Sequence changes in a minibinder against a DUF2470 protein

The target was a DUF2470 domain-containing protein from Streptomycetaceae.

Target sequence: MTTEQEARDTIRRVLGDTHPDVKEFPAGNLSVTVHVGRHAATIDGHPETGWGWTVDPGEDDGFSGHELTAPTLEAALQAIRDTVAP

Starting binder sequence: SKFEEILEILEEIIRILRARGKERAANLVERMTKIFLAETDDEEDLREFAEFMARRFAPNILR

Predicted starting complex, target first:
């Protein structure tokens, strides 16, 4: 199962050429860091857990949280795109 | 043990997130950890995961 490559393909399709940092952990846990324009965005999750995402994380005292969620990686990326759009 | 010490890092991340009212993030880290542990108990893999989660959600605990 190649969740990292699928993630990179999905990121390119939704966000374009962003040179994402994709880290796949055992059991298919996945973490993404990507820059869209001047914004940073992060996504963490698994197909069974859903996906947390944040735009411009880590701005306060070094703690950030994914209080925004999406059911799929593509939905998380689309939400990020919509959030950073003018 | 080293394995138990690493699990304590993940538990601390979850606890900090919940204390800060970030319940969905805490639940996400908890669920990802459970999925991880169901597939492997490799200490080095768990350490890499825990350190990444700490840097992402609670970097101050690494200081």

All structures and binding effects described here were computed, not measured.

Design 1 carried p.Met32Ser in the binder's second helix. The methionine had rested against target Asn29, Asp44 and Gly45, with its backbone hydrogen-bonded to Asn29. This binder was predicted to bind less avidly than the starting design, which remained the incumbent. Serine hydrogen-bonded to Asn29 but lost the packing, suggesting that a polar contact could not replace methionine's nonpolar bulk.

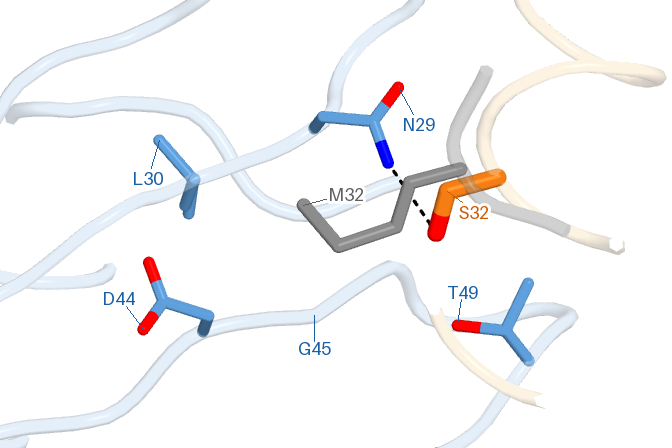
The p.Met32Ser change near target Asn29, Asp44 and Gly45, with the old side chain gray, the new one orange and target residues blue. Dashes in these pictures mark polar contacts in a single prediction; the discussion ignores those that don't recur across predictions.

Design 2 combined p.Arg20Lys in the first helix with p.Phe36Trp in the second. The old residues had touched target Phe63 and Pro26, respectively. There was reason to expect weaker binding, and both changes were dropped. Each replacement kept the same partner, so the contacts did not explain the loss.

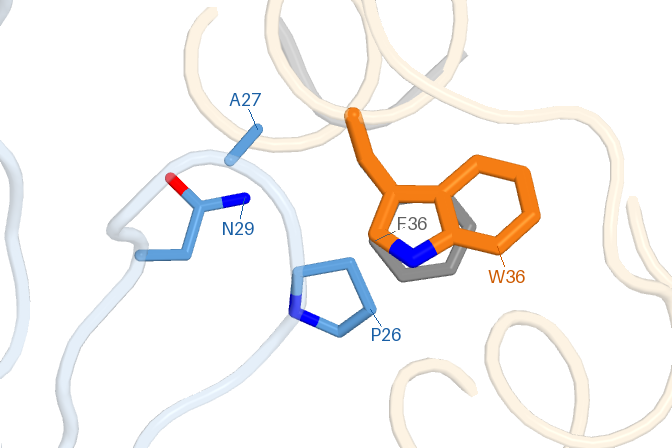
The p.Phe36Trp change near target Pro26, Ala27 and Asn29.

Design 3 made p.Lys22Leu in a binder loop, where lysine had lain against target Ser64 and Gly65. On its own, the change appeared neutral for predicted binding and was not kept. Leucine met target Phe63 and Glu67 instead, perhaps an even trade of packing surfaces.

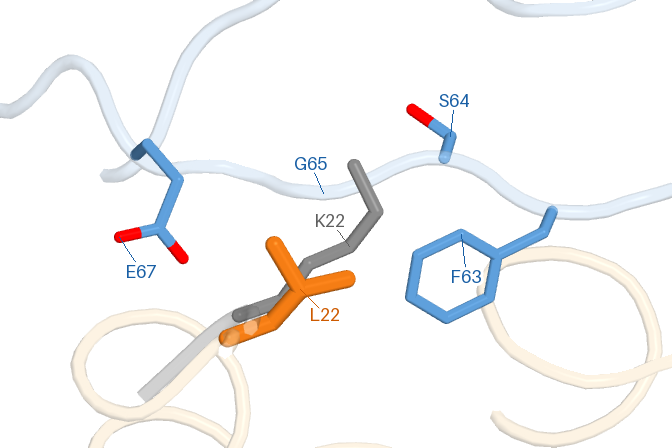
The p.Lys22Leu change near target Phe63, Ser64, Gly65 and Glu67.

Design 4 introduced p.Met32His at the contact with target Asn29, Asp44 and Gly45. The computed effect was a reduction in binding, and the incumbent stood. Histidine could not be placed reliably, leaving the structural cause uncertain.

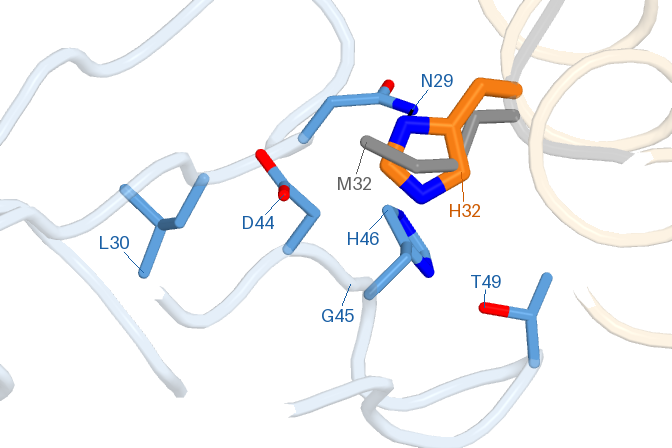
The p.Met32His change near target Asn29, Asp44 and Gly45.

Design 5 paired p.Lys22Arg with p.Phe36Leu. Lysine had touched target Ser64 and Gly65, and phenylalanine target Pro26. This binder was expected to bind more avidly and became the incumbent. Arginine hydrogen-bonded to the Ser64 backbone and lay against Ser64 and target Glu67, while leucine stayed on Pro26. Arginine's longer reach and hydrogen-bonding head may have helped, but neither change was tested alone.

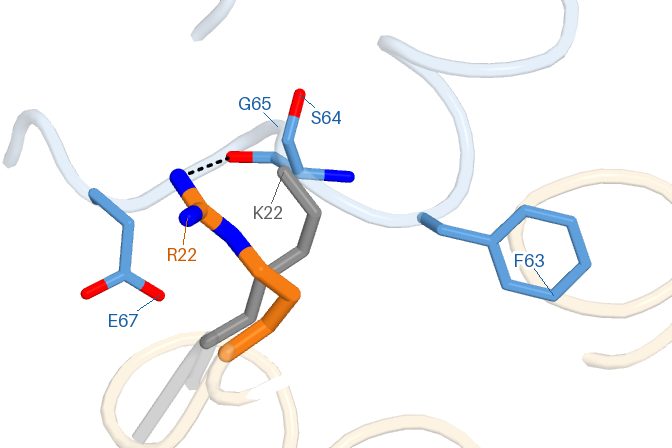
The p.Lys22Arg change near target Ser64, Gly65 and Glu67.

Design 6 carried p.Met32Tyr, placing a ring where methionine had met target Asn29, Asp44 and Gly45. There was reason to expect much weaker binding, so methionine stayed. Tyrosine kept Asn29 and Gly45, reached target His46 and hydrogen-bonded to the target Leu30 backbone. However, both it and binder Leu28 lost Asp44, and binder Arg24 lost contacts with target Glu67. The rigid ring probably fitted poorly and unsettled the helix.

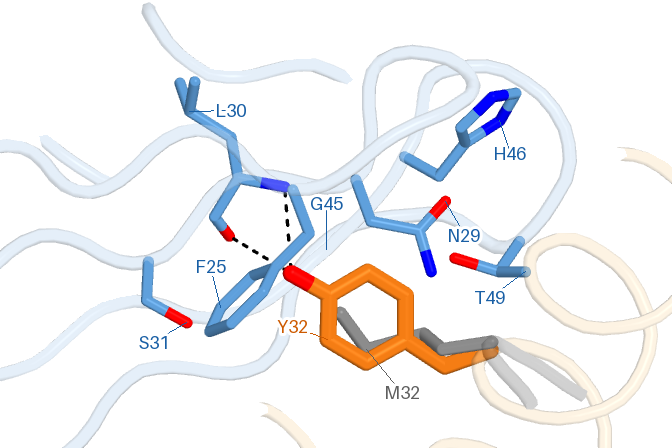
The p.Met32Tyr change near target Asn29, Leu30, Gly45 and His46.

Design 7 made p.Arg31Gly in the second helix, removing a side chain that had leaned on target Thr49 and hydrogen-bonded to its backbone. Taken alone, the change appeared binding-neutral in the model and was not adopted. Glycine only grazed Thr49, so the arginine's contacts probably contributed little overall.

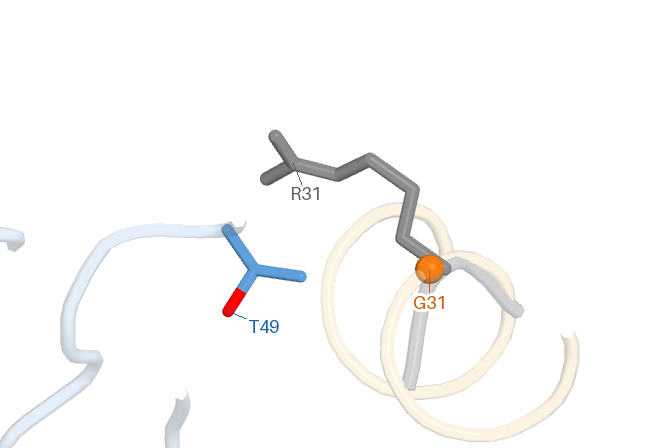
The p.Arg31Gly change beside target Thr49.

Design 8 joined p.Met32His to p.Phe52Ile, in the third helix. Methionine had touched target Asn29, Asp44 and Gly45, and phenylalanine target Lys23, Phe25 and Ser31. The predicted effect was a large reduction in binding, and the pair was discarded. Histidine traded Asp44 for packing and a hydrogen bond with target Thr49, to which binder Arg31 no longer bonded. Isoleucine kept phenylalanine's partners. Histidine had already been unfavorable alone and likely contributed, but isoleucine's share was unknown.

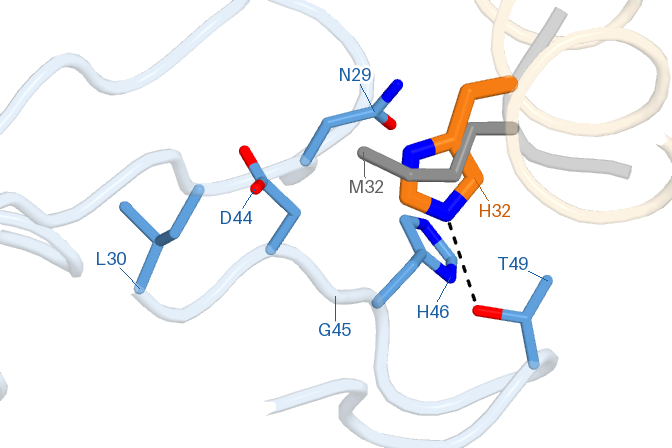
The p.Met32His change near target Asn29, Asp44, Gly45 and Thr49.

Design 9 carried p.Arg63Gln at the binder's last residue, which had no lasting contact with the target. This binder was predicted to bind more avidly and became the incumbent. Glutamine made no lasting contact either, so the interface offered no explanation for the gain.

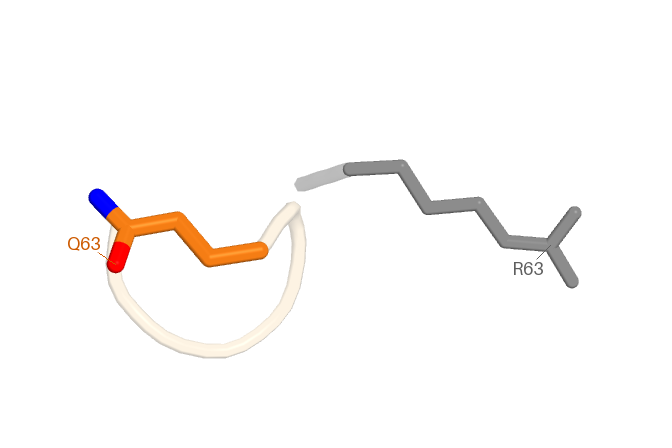
The p.Arg63Gln change, with no target residue close enough to draw.

Design 10 made p.Arg56Asn in the third helix. Arginine had hydrogen-bonded to target Thr33 and the Ile43 backbone, lain across target Thr42 and Asp44, and formed a salt bridge with Asp44. There was reason to expect far weaker binding, and arginine was retained. Asparagine hydrogen-bonded to target Ser31 and Asp44 and still touched the latter, but lost the salt bridge and the other partners. A short, neutral amide apparently lacked the reach and charge that suited these strands.

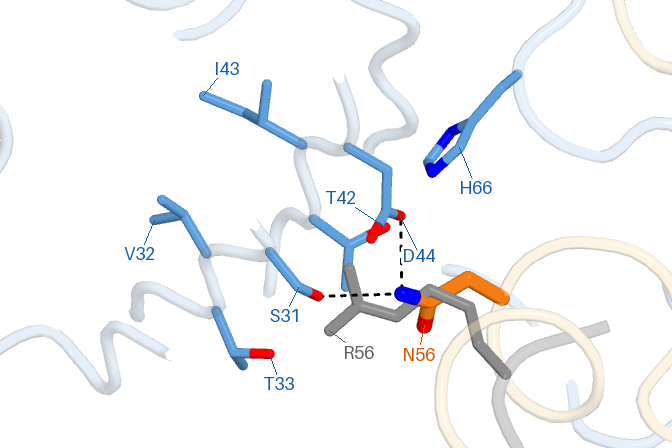
The p.Arg56Asn change near target Ser31, Thr33, Thr42, Ile43 and Asp44.

Design 11 combined p.Arg24Ala and p.Glu39Gly at opposite ends of the second helix. Arginine had rested on target Glu67 and hydrogen-bonded to it through its own backbone, while glutamate had touched target Ala27. Together the changes appeared neutral for predicted binding, and neither was kept. Alanine merely brushed target His66 and Thr69, and glycine scarcely reached Ala27, suggesting that both original side chains were dispensable.

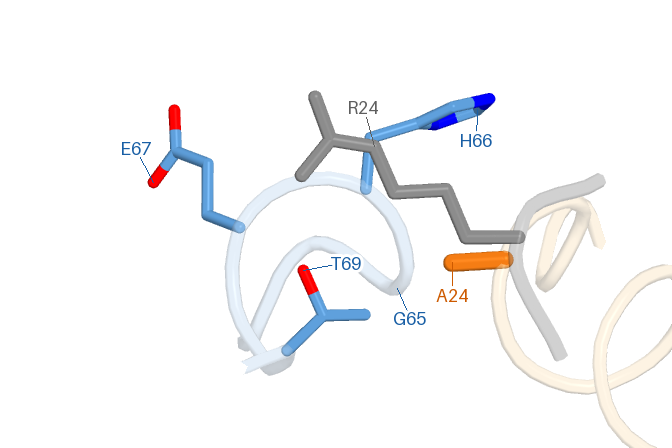
The p.Arg24Ala change near target His66, Glu67 and Thr69.

Design 12 paired p.Leu36Ile with p.Phe57Leu, in the third helix. The old residues had touched target Pro26 and His66, respectively. Against the incumbent, the computed effect was reduced binding, and the pair was dropped. Isoleucine kept Pro26 and added target Asn29, leucine moved to target Phe63, and binder Met32 lost its backbone hydrogen bond to Asn29. Other binder residues also gained contact with Phe63, apparently without compensating. Neither change could be singled out.

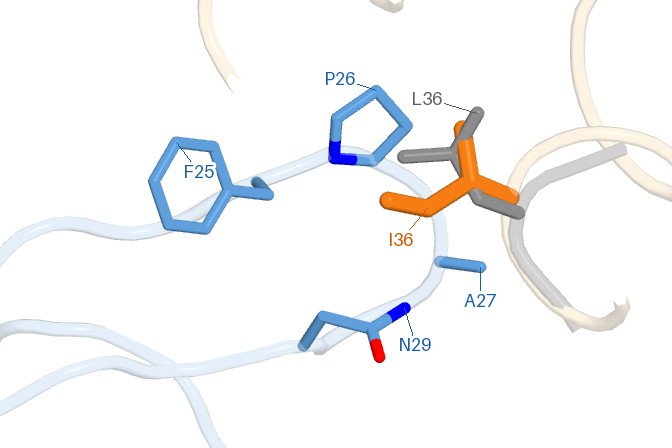
The p.Leu36Ile change near target Phe25, Pro26 and Asn29.

Design 13 tested p.Arg24Ala alone, at the contact with target Glu67. This binder was expected to bind about as avidly as the incumbent, which stayed. Alanine preserved both the packing and the backbone hydrogen bond, so neither seemed to need a long, charged side chain.

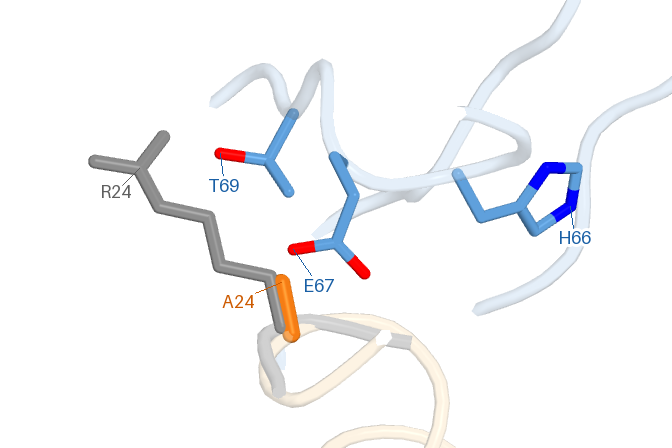
The p.Arg24Ala change beside target His66, Glu67 and Thr69.

Design 14 repeated p.Met32Tyr on the current incumbent, whose methionine still met target Asn29, Asp44 and Gly45. There was again reason to expect much weaker binding, and the change was rejected. Tyrosine reached target His46 and the Leu30 backbone as before, while it and binder Leu28 lost Asp44. Binder Arg24 lost its hydrogen bond to target Glu67, and binder Phe52 left target Lys23, again suggesting a disturbance across the interface.

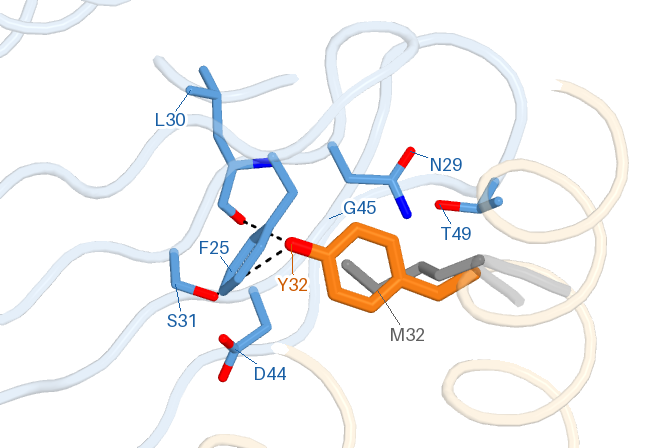
The p.Met32Tyr change near target Asn29, Leu30, Asp44 and Gly45.

Design 15 made p.Glu23Thr at the start of the second helix, where glutamate had only skimmed target Glu67. By itself, the change appeared neutral for modelled binding and was not kept. Threonine's contact was equally faint, consistent with a peripheral position.

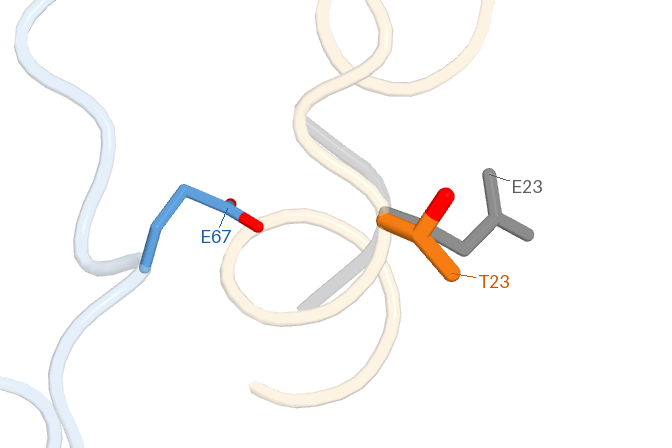
The p.Glu23Thr change beside target Glu67.

Design 16 carried p.Glu11Arg at a first-helix position with no persistent target contact. Its predicted effect on binding was neutral, and the incumbent stood. Arginine also found no steady partner, which probably explained why reversing the charge mattered little.

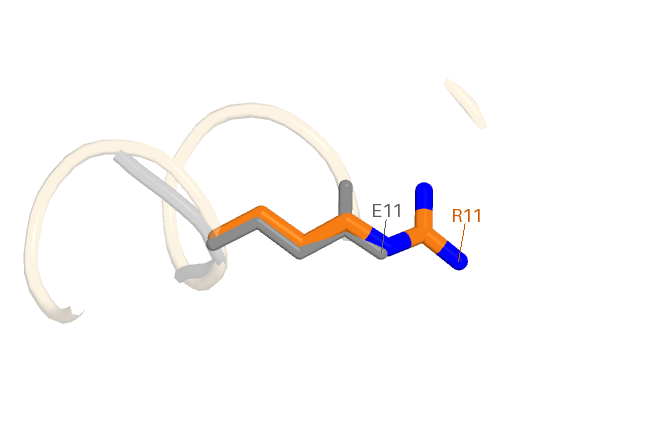
The p.Glu11Arg change, with no target residue close enough to draw.

Design 17 introduced p.Met32Arg where methionine had lain against target Asn29, Asp44 and Gly45. This binder was predicted to bind far less avidly and was set aside. Arginine kept that packing, formed a salt bridge with Asp44, and hydrogen-bonded to target Asn29, Ser31 and the Leu30 backbone, while binder Arg31 lost its bond to target Thr49. The added contacts may not have repaid the cost of stripping water from a charged group at a site better suited to a nonpolar one.

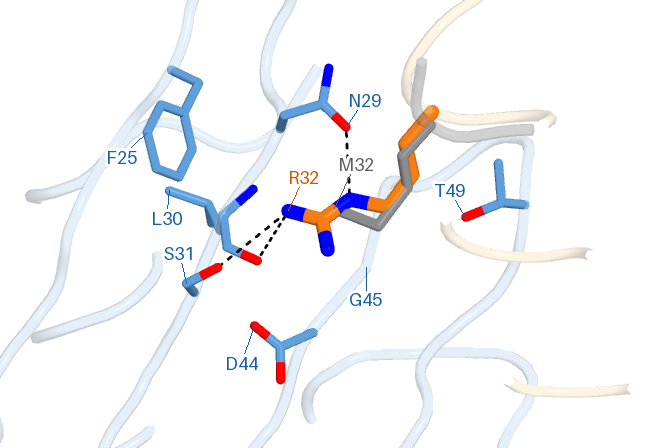
The p.Met32Arg change near target Asn29, Leu30, Ser31 and Asp44.

Design 18 made p.Arg24Tyr, replacing the residue that had rested on target Glu67 and bonded to it through the binder backbone. There was reason to expect stronger binding, and this design became the incumbent. Tyrosine lay against target Trp51, Glu67 and Thr69 and hydrogen-bonded to the Trp51 backbone. Binder Arg22 gained a salt bridge with Glu67, while binder Phe57 shifted from target His66 to Asp44, which binder Met32 left. Since alanine had been neutral here, the gain probably came from tyrosine's ring and hydroxyl rather than from removing arginine.

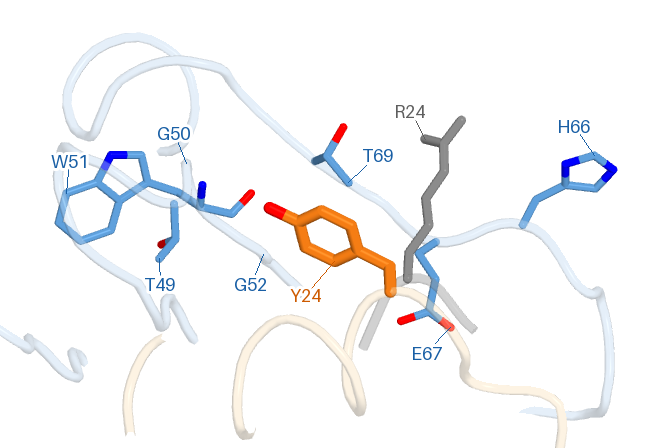
The p.Arg24Tyr change near target Trp51, Glu67 and Thr69.

Design 18 was the best overall, carrying p.Lys22Arg, p.Arg24Tyr, p.Phe36Leu and p.Arg63Gln. It was predicted to bind far better than the starting design, and its interface was modelled with confidence.

Final binder sequence: SKFEEILEILEEIIRILRARGREYAANLVERMTKILLAETDDEEDLREFAEFMARRFAPNILQ

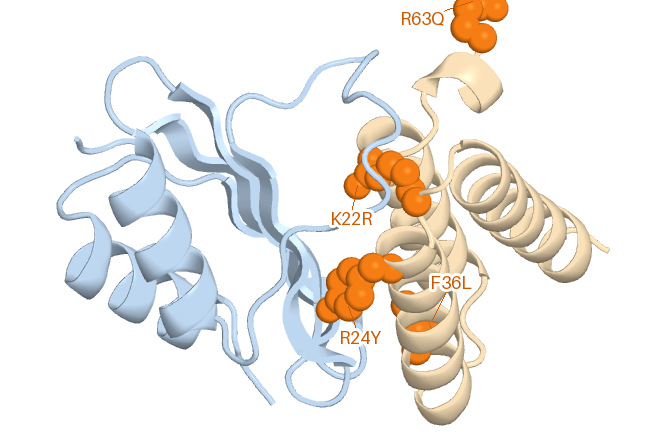
The final complex, with the target pale blue, the binder pale orange and side chains that differ from the start as orange spheres.

The predictions favored a binder anchored on the target's strands by Met32 and Arg56. Binder position 32 appeared to need a flexible, nonpolar side chain against target Asn29 and Gly45, and position 56 a long, positive one that could pair with target Asp44. They also favored tyrosine at binder position 24, against target Trp51 and Thr69, and the combination of binder Arg22 near target Glu67 with binder Leu36 on target Pro26. Binder Gln63 was preferred for no evident structural reason. Binder Phe49 and Phe52 covered target Phe25, though neither was tested alone, while binder positions 11, 23, 31 and 39 tolerated the changes tried.

The predictions argued against serine, histidine, tyrosine or arginine at binder position 32 and asparagine at 56, even where these made new hydrogen bonds. They also disfavored the binder pairs Lys20 with Trp36 and Ile36 with Leu57, although those changes were chemically conservative.